Biochemist: How does an antibody cover a site where exposed hydrophobic side chains sit among arginines and aspartates, whose charges are costly to bury without partners? That is the problem posed by this acyl carrier protein from Nonomuraea.

The target sequence is: MDELTTAVRAAWEQSLNVSVGDDADFFRLGGDSMKAITICAKVEESCQVRPRLRVLFDNPRFDAYVNAVSEIVREKRP

The starting antibody Fv is: VH: EVKLEESGGGLVQPGGSMKLSCAASGFLFSLLAYDWVRQSPEKGLEWVAEIEYKAFNYAIHYAESVKGRFTVSRDDSKSSVYLQMNSLRAEDTGIYYCSGFVMGYWGQGTLVTVSA VL: QVVLTQSPGIMSASPGEKVTITCSASSSVKHVYWFQQKPGTSPKLWIYSTSRLASGVPARFRGSGSGTSYSLTISRMEAEDAATYYCQQHVGGRATFGGGTKLEIK

Computed backbone of the complex, before any changes:
């Protein structure tokens, strides 16, 4: 979880070019279609899963997004 | 600027076939899922099909009303999505839209008329 | 499959009036999306993730709800808000739309 949270935060911060707190909202921080695609690619690189783009739209708050990605990671790993 | 443009609609007889195309420009086509959505006065908006991108093994889903008759496909090298429609029925008449980025982008639609 | 039922099917509102459009799901869904469509144009994503306004949507619009009950509210009707509104949900790679609500200006 801490490792996953750190990786996802890095993906958000690198793509949005701002600091990201636990209650940050992707769209309030200036998220757009290209930044959403970039985040998904960075999460795939670091977490070995690639969330569907809708996952970010349905979970735009950082902590909610991390939880959604965590569920995807658990379903993939044996 | 993101743009989707549908083409290939027209008049077709019941039982006939038609292939629709959707050309995308202005964004990274290969990283998005795409949907076909149709519209008629009787039913309003009706989702038809979705095709995912490579990371999701190009997974495909169809509305039950079109399953077995319609085939969605994509060609990432041409930035295009297709809808092959077979065994067409009068109830398939409508405007067919291509949509992407969680239905945030929509084309202008192409009209399909199925009439004797 | 999840069936979305919108109410009312058609309504009129005077400028400045509060408008509420509802979307009821046959089984619990995680989020509802709303689309605005004017005659002769394509649908536009209006509200996503139940309550988030799409880019360019006026602040007088609000989305809310959970489970099986969702709504779109306009705090003060404007003439430009006259349109047809569709709710939509997406689960398991499949989407469904509500039947639409035609909102007219008096």
């Amino acid at each position: 979880m801490d490792e996953l949270t750190t990786a996802v935060r890095a993906a958000w911060e690198q793509s949005l070019n701002v600091s990201v707190g636990d209650d940050a909202d992707f769209f309030r921080l200036g998220g757009d279609s290209m930044k959403a695609i970039t985040i998904c690619a960075k999460v795939e690189e670091s977490c070995q899963v690639r969330p569907r783009l809708r996952v970010l739209f349905d979970n735009p708050r950082f902590d909610a997004y991390v939880n959604a990605v965590s569920e995807i990671v658990r379903e993939k790993r044996p | 600027e993101v743009k989707l443009e549908e083409s290939g609609g027209g008049l077709v007889q019941p039982g006939g076939s038609m292939k629709l195309s959707c050309a995308a420009s202005g964004f990274l086509f290969s990283l998005l899922a795409y949907d076909w959505v149709r519209q008629s006065p009787e039913k309003g908006l009706e989702w038809v099909a979705e095709i995912e991108y490579k990371a999701f093994n190009y997974a495909i889903h169809y509305a039950e009303s079109v399953k077995g008759r319609f085939t969605v496909s994509r060609d990432d090298s041409k930035s295009s999505v297709y809808l092959q429609m077979n065994s067409l029925r009068a109830e398939d008449t409508g405007i067919y839209y291509c949509s992407g980025f969680v239905m945030g982008y929509w084309g202008q639609g192409t009209l399909v008329t199925v009439s004797a | 499959q999840v069936v979305l039922t919108q109410s009312p099917g058609i309504m009129s509102a005077s400028p400045g009036e509060k408008v509420t459009i509802t979307c009821s799901a046959s089984s619990s869904v995680k989020h509802v999306y709303w689309f605005q469509q004017k005659p002769g144009t394509s649908p536009k994503l209006w509200i996503y993730s139940t309550s988030r306004l799409a880019s360019g949507v006026p602040a007088r619009f609000r989305g809310s709800g959970s489970g099986t009950s969702y709504s779109l509210t306009i705090s003060r009707m404007e003439a430009e808000d006259a349109a047809t509104y569709y709710c939509q949900q997406h689960v398991g790679g499949r989407a469904t739309f509500g039947g639409g609500t035609k909102l007219e200006i008096k």

Structural biologist: Every structure and outcome here is predicted, and none is measured. Numbering runs sequentially along each chain, without an antibody scheme. Binder residues carry VH or VL, and unlabelled residues are the target's. Each variant is built on the best design so far and compared with it.

Biochemist: Does VH L31E leave binding unchanged?

Structural biologist: No, predicted binding goes up, and the mutation is kept. In CDR-H1, the leucine rests against I37. Glutamate preserves that contact and adds a salt bridge to R50, while VH F27 gains contact with M34. The position probably suits a side chain with a nonpolar stem and an acidic tip.

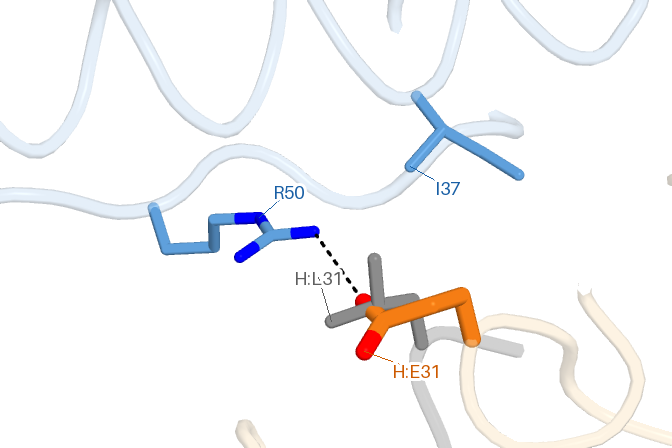
VH L31E beside target I37 and R50, with the old side chain gray, the new one orange and target residues blue. Each close-up shows one of several predicted models, with close polar atoms joined by dashes; the text follows the consensus of the predictions, so the two can differ.

Biochemist: Is it correct to say that VH F56H outperforms the best design so far?

Structural biologist: Correct; it is predicted to bind better and is carried forward. Both rings lie against R50 and R52 from CDR-H2, but histidine also hydrogen bonds to the R50 backbone in this model. A compact, polar ring may fit better among these arginines.

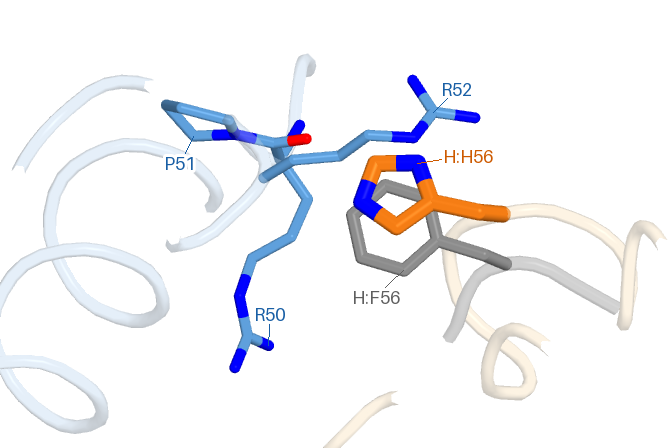
VH F56H with target R50, P51 and R52.

Biochemist: What's the verdict on VL H90G?

Structural biologist: Unfavourable, with weaker predicted binding. The CDR-L3 histidine leans on R54 and hydrogen bonds to it, whereas glycine hardly reaches it. That loss is the likely cost, and histidine stays.

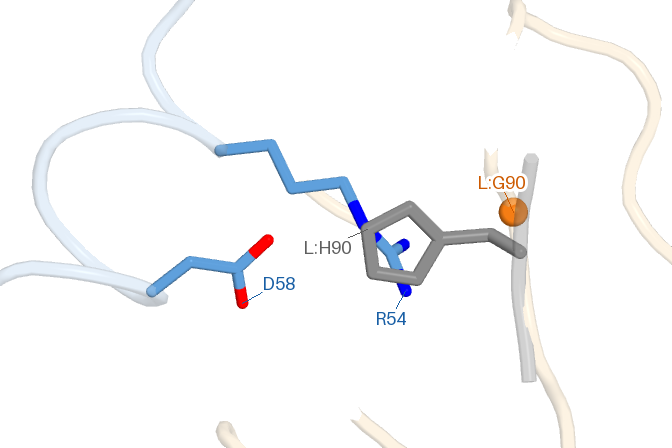
VL H90G with target R54 and D58.

Biochemist: Does VL R52Y leave binding unchanged?

Structural biologist: No, modelled binding goes up, so tyrosine is adopted. The CDR-L2 arginine forms a salt bridge with D25 and touches P60. Tyrosine gives up the charge pair but lies against both residues. Nearby, VL Y33 gains a hydrogen bond to the D58 backbone, and VL S49 settles against D58. The closer fit seems to outweigh the lost salt bridge.

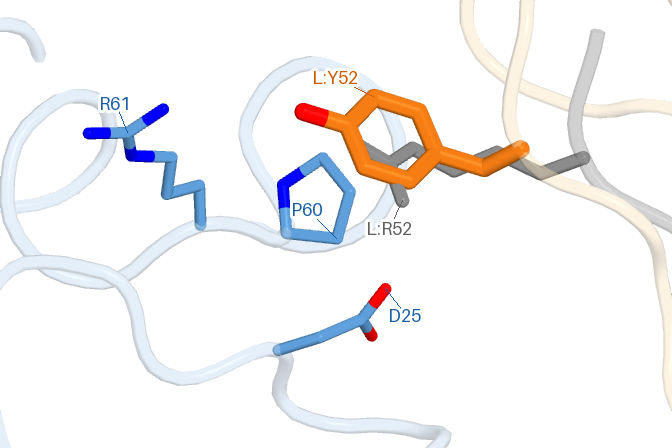
VL R52Y with target D25, P60 and R61.

Biochemist: Does the variant with VH Y105L, VL Y33L and VL Y52F outperform the best design so far?

Structural biologist: No, it is predicted to underperform and is dropped. VH Y105 in CDR-H3 hydrogen bonds to S33, while VL Y33 in CDR-L1 touches F57 and bonds to the side chain and backbone of D58. Neither leucine holds a lasting contact. VL F52 still meets D25 and P60, so I suspect the leucines, though no mutation is isolated.

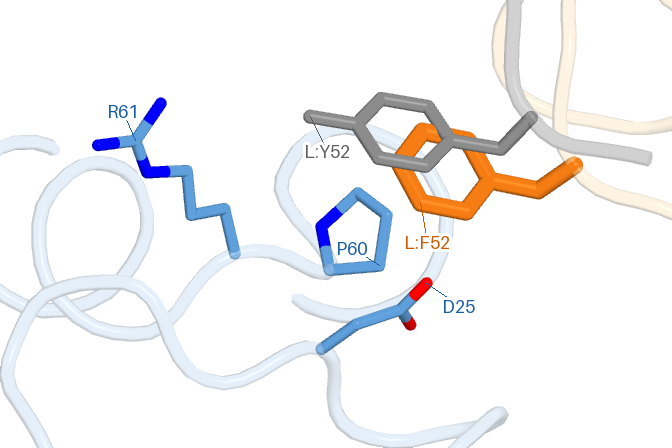
VL Y52F with target D25, P60 and R61.

Biochemist: What's the verdict on VH A55L?

Structural biologist: Very unfavourable, with much weaker predicted binding, so alanine stays. Either residue touches R50 from CDR-H2, and the contacts don't explain the drop. There may be too little room for leucine.

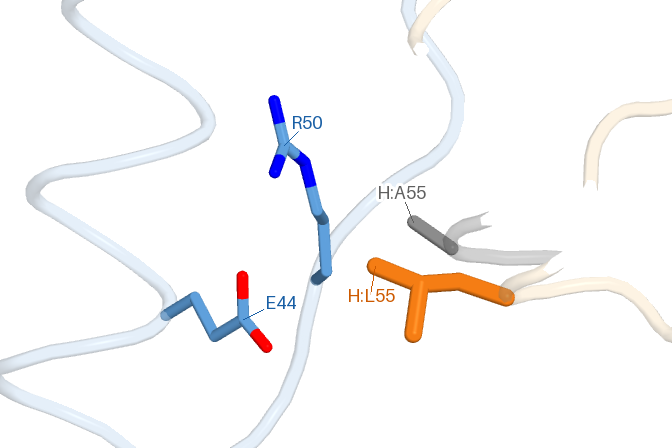
VH A55L with target E44 and R50.

Biochemist: Does VH H56T leave binding unchanged?

Structural biologist: No, computed binding falls sharply, and the variant is discarded. Threonine loses histidine's packing against R50 and R52, and VL Y33 loses its bond to the D58 backbone. A short, branched side chain apparently cannot reach where the ring does.

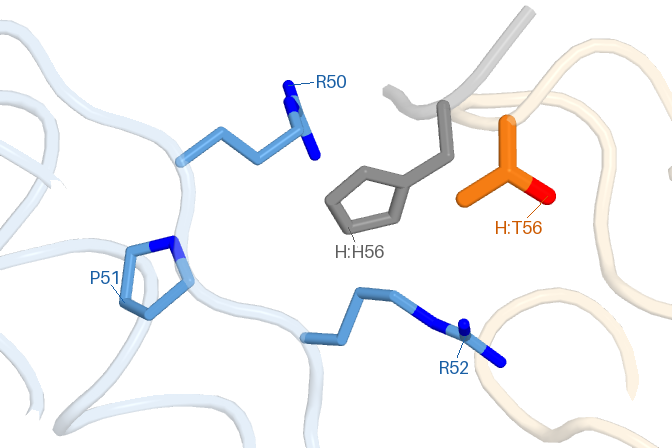
VH H56T with target R50, P51 and R52.

Biochemist: Is it correct to say that VH H56Y outperforms the best design so far?

Structural biologist: Incorrect; it underperforms in the prediction, and histidine remains. Tyrosine keeps the packing against R52 and hydrogen bonds to the backbones of R50 and R52. However, it no longer packs against R50, and the bond from VL Y33 to the D58 backbone goes. Since phenylalanine also trails histidine, ring size may matter more than added hydrogen bonds.

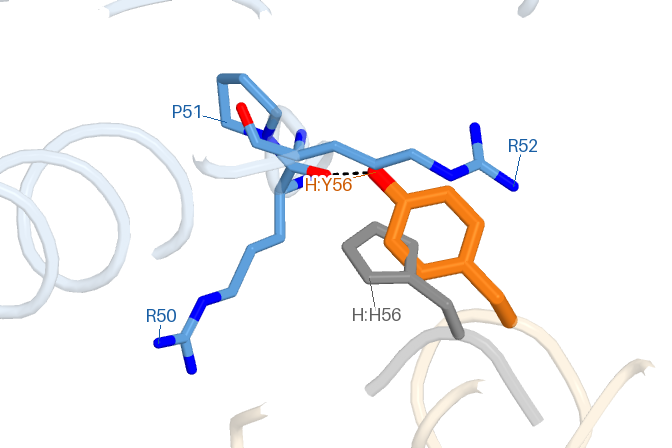
VH H56Y with target R50, P51 and R52.

Biochemist: What's the verdict on VH E52P?

Structural biologist: Unfavourable, with far weaker binding expected, so glutamate is retained. This CDR-H2 residue lies along R52 and forms a salt bridge with it, and proline does neither. VH E50 picks up a bridge to R52, but VH H56 loses its packing there, VH Y105 its bond to S33, and VL Y33 its contact with F57. Proline may distort the loop as well as removing a charge.

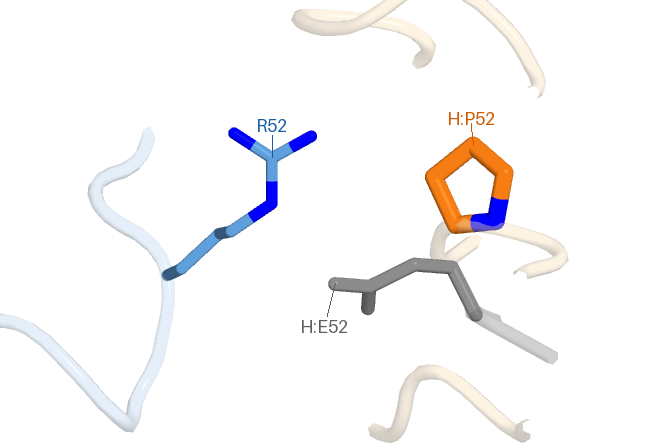
VH E52P with target R52.

Biochemist: Do VH Y53S, VH G104S and VL A95Y together leave binding unchanged?

Structural biologist: No, predicted binding goes up, and all three are kept. The first removes glancing CDR-H2 contacts with R50 and P51. The others, at previously uninvolved positions in CDR-H3 and CDR-L3, just brush F57 and R54, respectively. VH H56 gains a hydrogen bond to R52, while VL H31 loses its bond to the D58 backbone and VL Y52 leaves D25. These exchanges don't clearly explain the gain, and no single mutation can take credit.

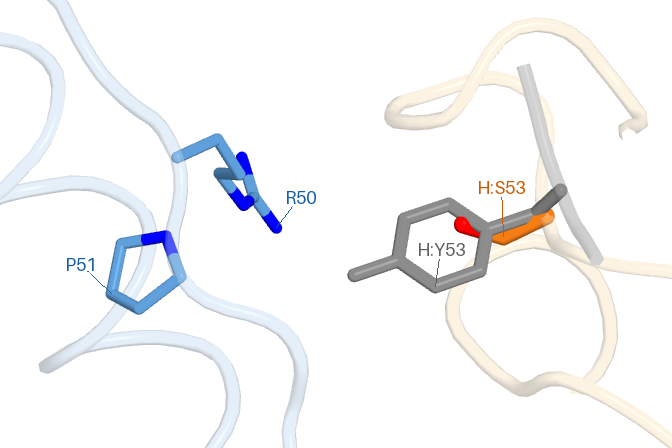
VH Y53S with target R50 and P51.

Biochemist: Does VL V32M outperform the best design so far?

Structural biologist: No, predicted performance is about on par, so valine stays. Neither side chain engages the target steadily from this CDR-L1 position. VH E50 gains a salt bridge to R54 and VL H31 regains its bond to the D58 backbone, while VH H56 loses its bond to R52. Those shifts may roughly cancel.

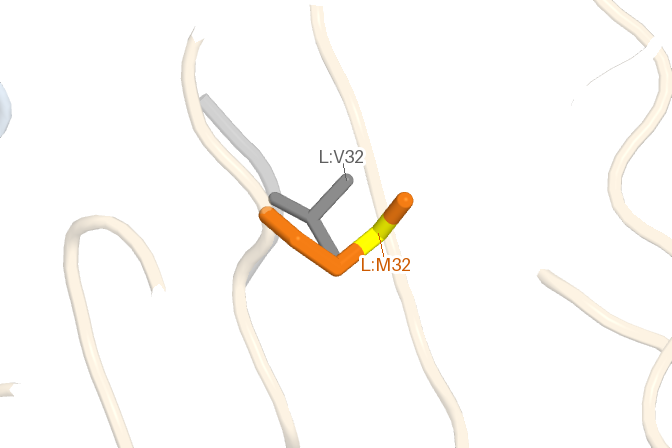
VL V32M, with no target residue near enough to be drawn.

Biochemist: What's the verdict on VH S104Q with VL Y33L and VL Y48L?

Structural biologist: Strongly unfavourable for predicted binding, and none is kept. The glutamine only grazes F57, as serine does. VL L33 loses tyrosine's packing against F57 and its bonds to D58. Framework residue VL Y48 spans F27, F57 and P60, but leucine there misses P60. Losing both rings plausibly loosens this patch, although the individual effects can't be separated.

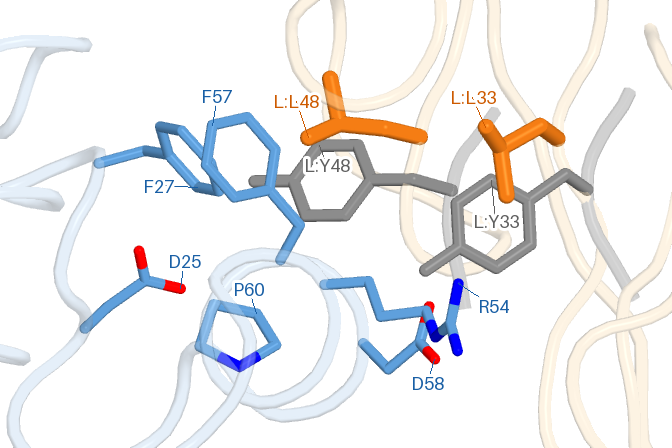
VL Y48L and VL Y33L with target D25, F27, R54, F57, D58 and P60.

Biochemist: Does VL Y33W leave binding unchanged?

Structural biologist: No, modelled binding drops steeply, so tyrosine stays. Tryptophan lies against R54, F57 and D58 and still bonds to the D58 side chain, but the backbone bond disappears. VH Y105 also loses its bond to S33, and VL Y48 its contact with P60. The larger ring probably nudges the interface out of register.

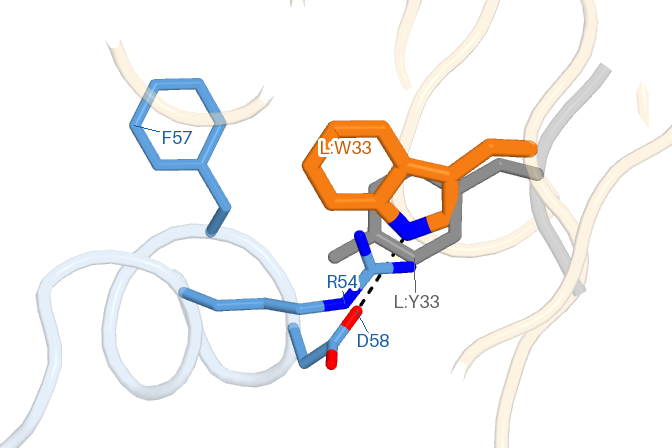
VL Y33W with target R54, F57 and D58.

Biochemist: Is it correct to say that combining VL Y33L, VL Y48I and VL H90Q beats the best design so far?

Structural biologist: Incorrect; it is predicted to underperform by a wide margin and is set aside. Leucine gives up F57 and the bonds to D58. Isoleucine keeps F27 and F57 but loses P60, and glutamine touches R54 without histidine's hydrogen bond. Any of these losses could contribute.

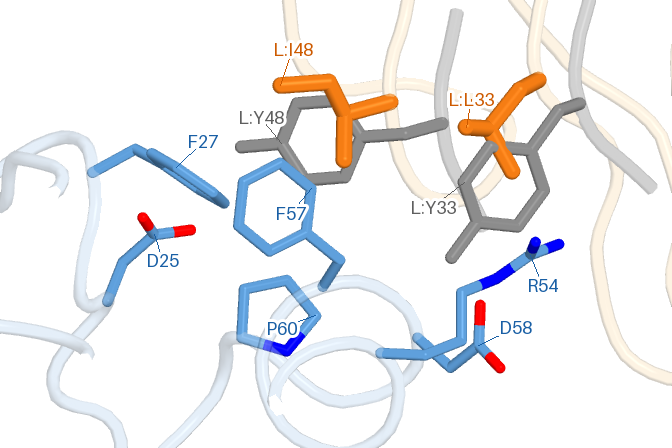
VL Y48I and VL Y33L with target D25, F27, R54, F57, D58 and P60.

Biochemist: What's the verdict on VH L28R?

Structural biologist: Unfavourable, with weaker computed binding, so leucine remains. From CDR-H1 it covers M34 and I37 on a target helix, whereas arginine meets only I37. The bond from VH H56 to R52 also goes. A charged side chain seems a poorer match for this greasy surface.

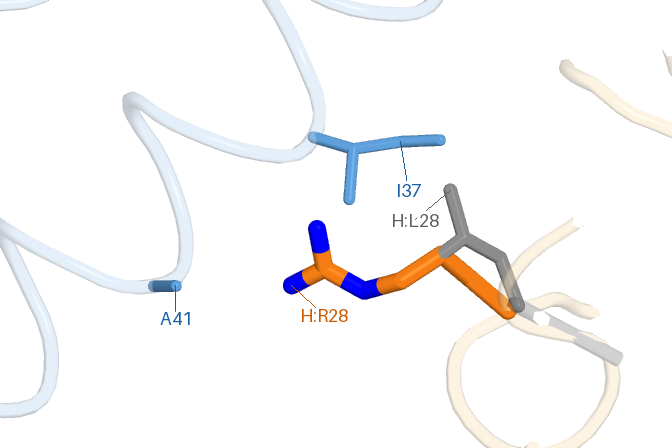
VH L28R with target I37 and A41, the old binder laid onto the new pose.

Biochemist: Do VH Y105N, VL Y33W and VL H90D together leave binding unchanged?

Structural biologist: No, predicted binding goes far down, and the variant is dropped. Asparagine loses the bond to S33, and tryptophan again loses the one to the D58 backbone. Aspartate trades histidine's hydrogen bond to R54 for salt bridges with R52 and R54. Further bridges form elsewhere, but VH L32 comes off I37 and VH F101 off A36. The new charge pairs apparently cannot offset the losses. Since VL Y33W alone fares so poorly, the effects of the other two remain open.

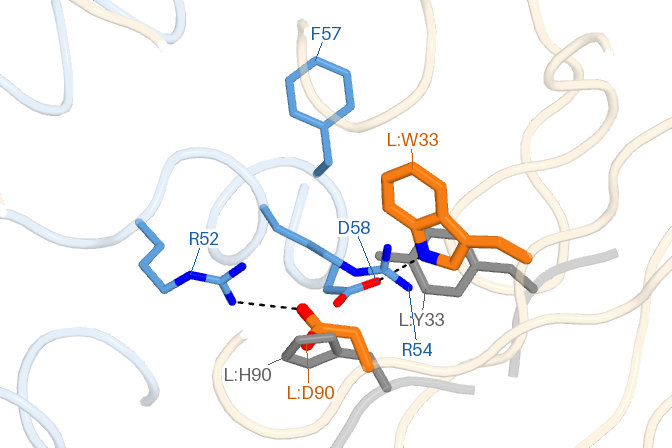
VL Y33W and VL H90D with target R52, R54, F57 and D58.

Biochemist: Which design comes out best overall?

Structural biologist: The one carrying VH L31E, VH Y53S, VH F56H, VH G104S, VL R52Y and VL A95Y. It is predicted to bind far better than the start, and its interface is modelled with confidence.

Its sequence is: VH: EVKLEESGGGLVQPGGSMKLSCAASGFLFSELAYDWVRQSPEKGLEWVAEIESKAHNYAIHYAESVKGRFTVSRDDSKSSVYLQMNSLRAEDTGIYYCSGFVMSYWGQGTLVTVSA VL: QVVLTQSPGIMSASPGEKVTITCSASSSVKHVYWFQQKPGTSPKLWIYSTSYLASGVPARFRGSGSGTSYSLTISRMEAEDAATYYCQQHVGGRYTFGGGTKLEIK

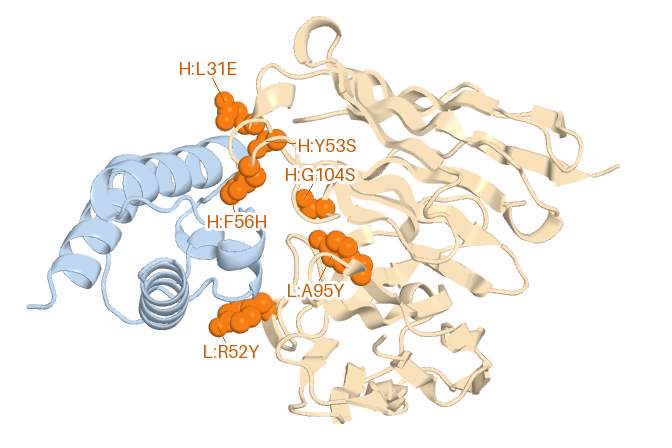
The whole final complex, with the target pale blue, the binder pale orange and side chains that differ from the start as orange spheres.

Biochemist: So what does this target want from a binder?

Structural biologist: The predictions favour acids and compact polar rings at the arginines: VH E31 for R50, VH E52 for R52, VH H56 against both, and VL H90 for R54. They favour tyrosines around F27, F57, D58 and P60, with VL Y33 hydrogen bonding to D58 and VL Y52 covering P60. VL Y48 probably belongs with them, though it changes only in combinations, as does VH Y105, the partner of S33.

On the helical surface, they favour nonpolar VH L28 over M34 and I37. VH L32 also covers I37, and VH F101 and VH V102 cover L53 and F57, although no variant tests those three.

They argue against a bulky leucine at VH 55, proline at VH 52, arginine at VH 28, threonine or larger rings at VH 56, glycine at VL 90, and tryptophan or probably leucine at VL 33. New salt bridges and hydrogen bonds look most useful when the surrounding packing survives.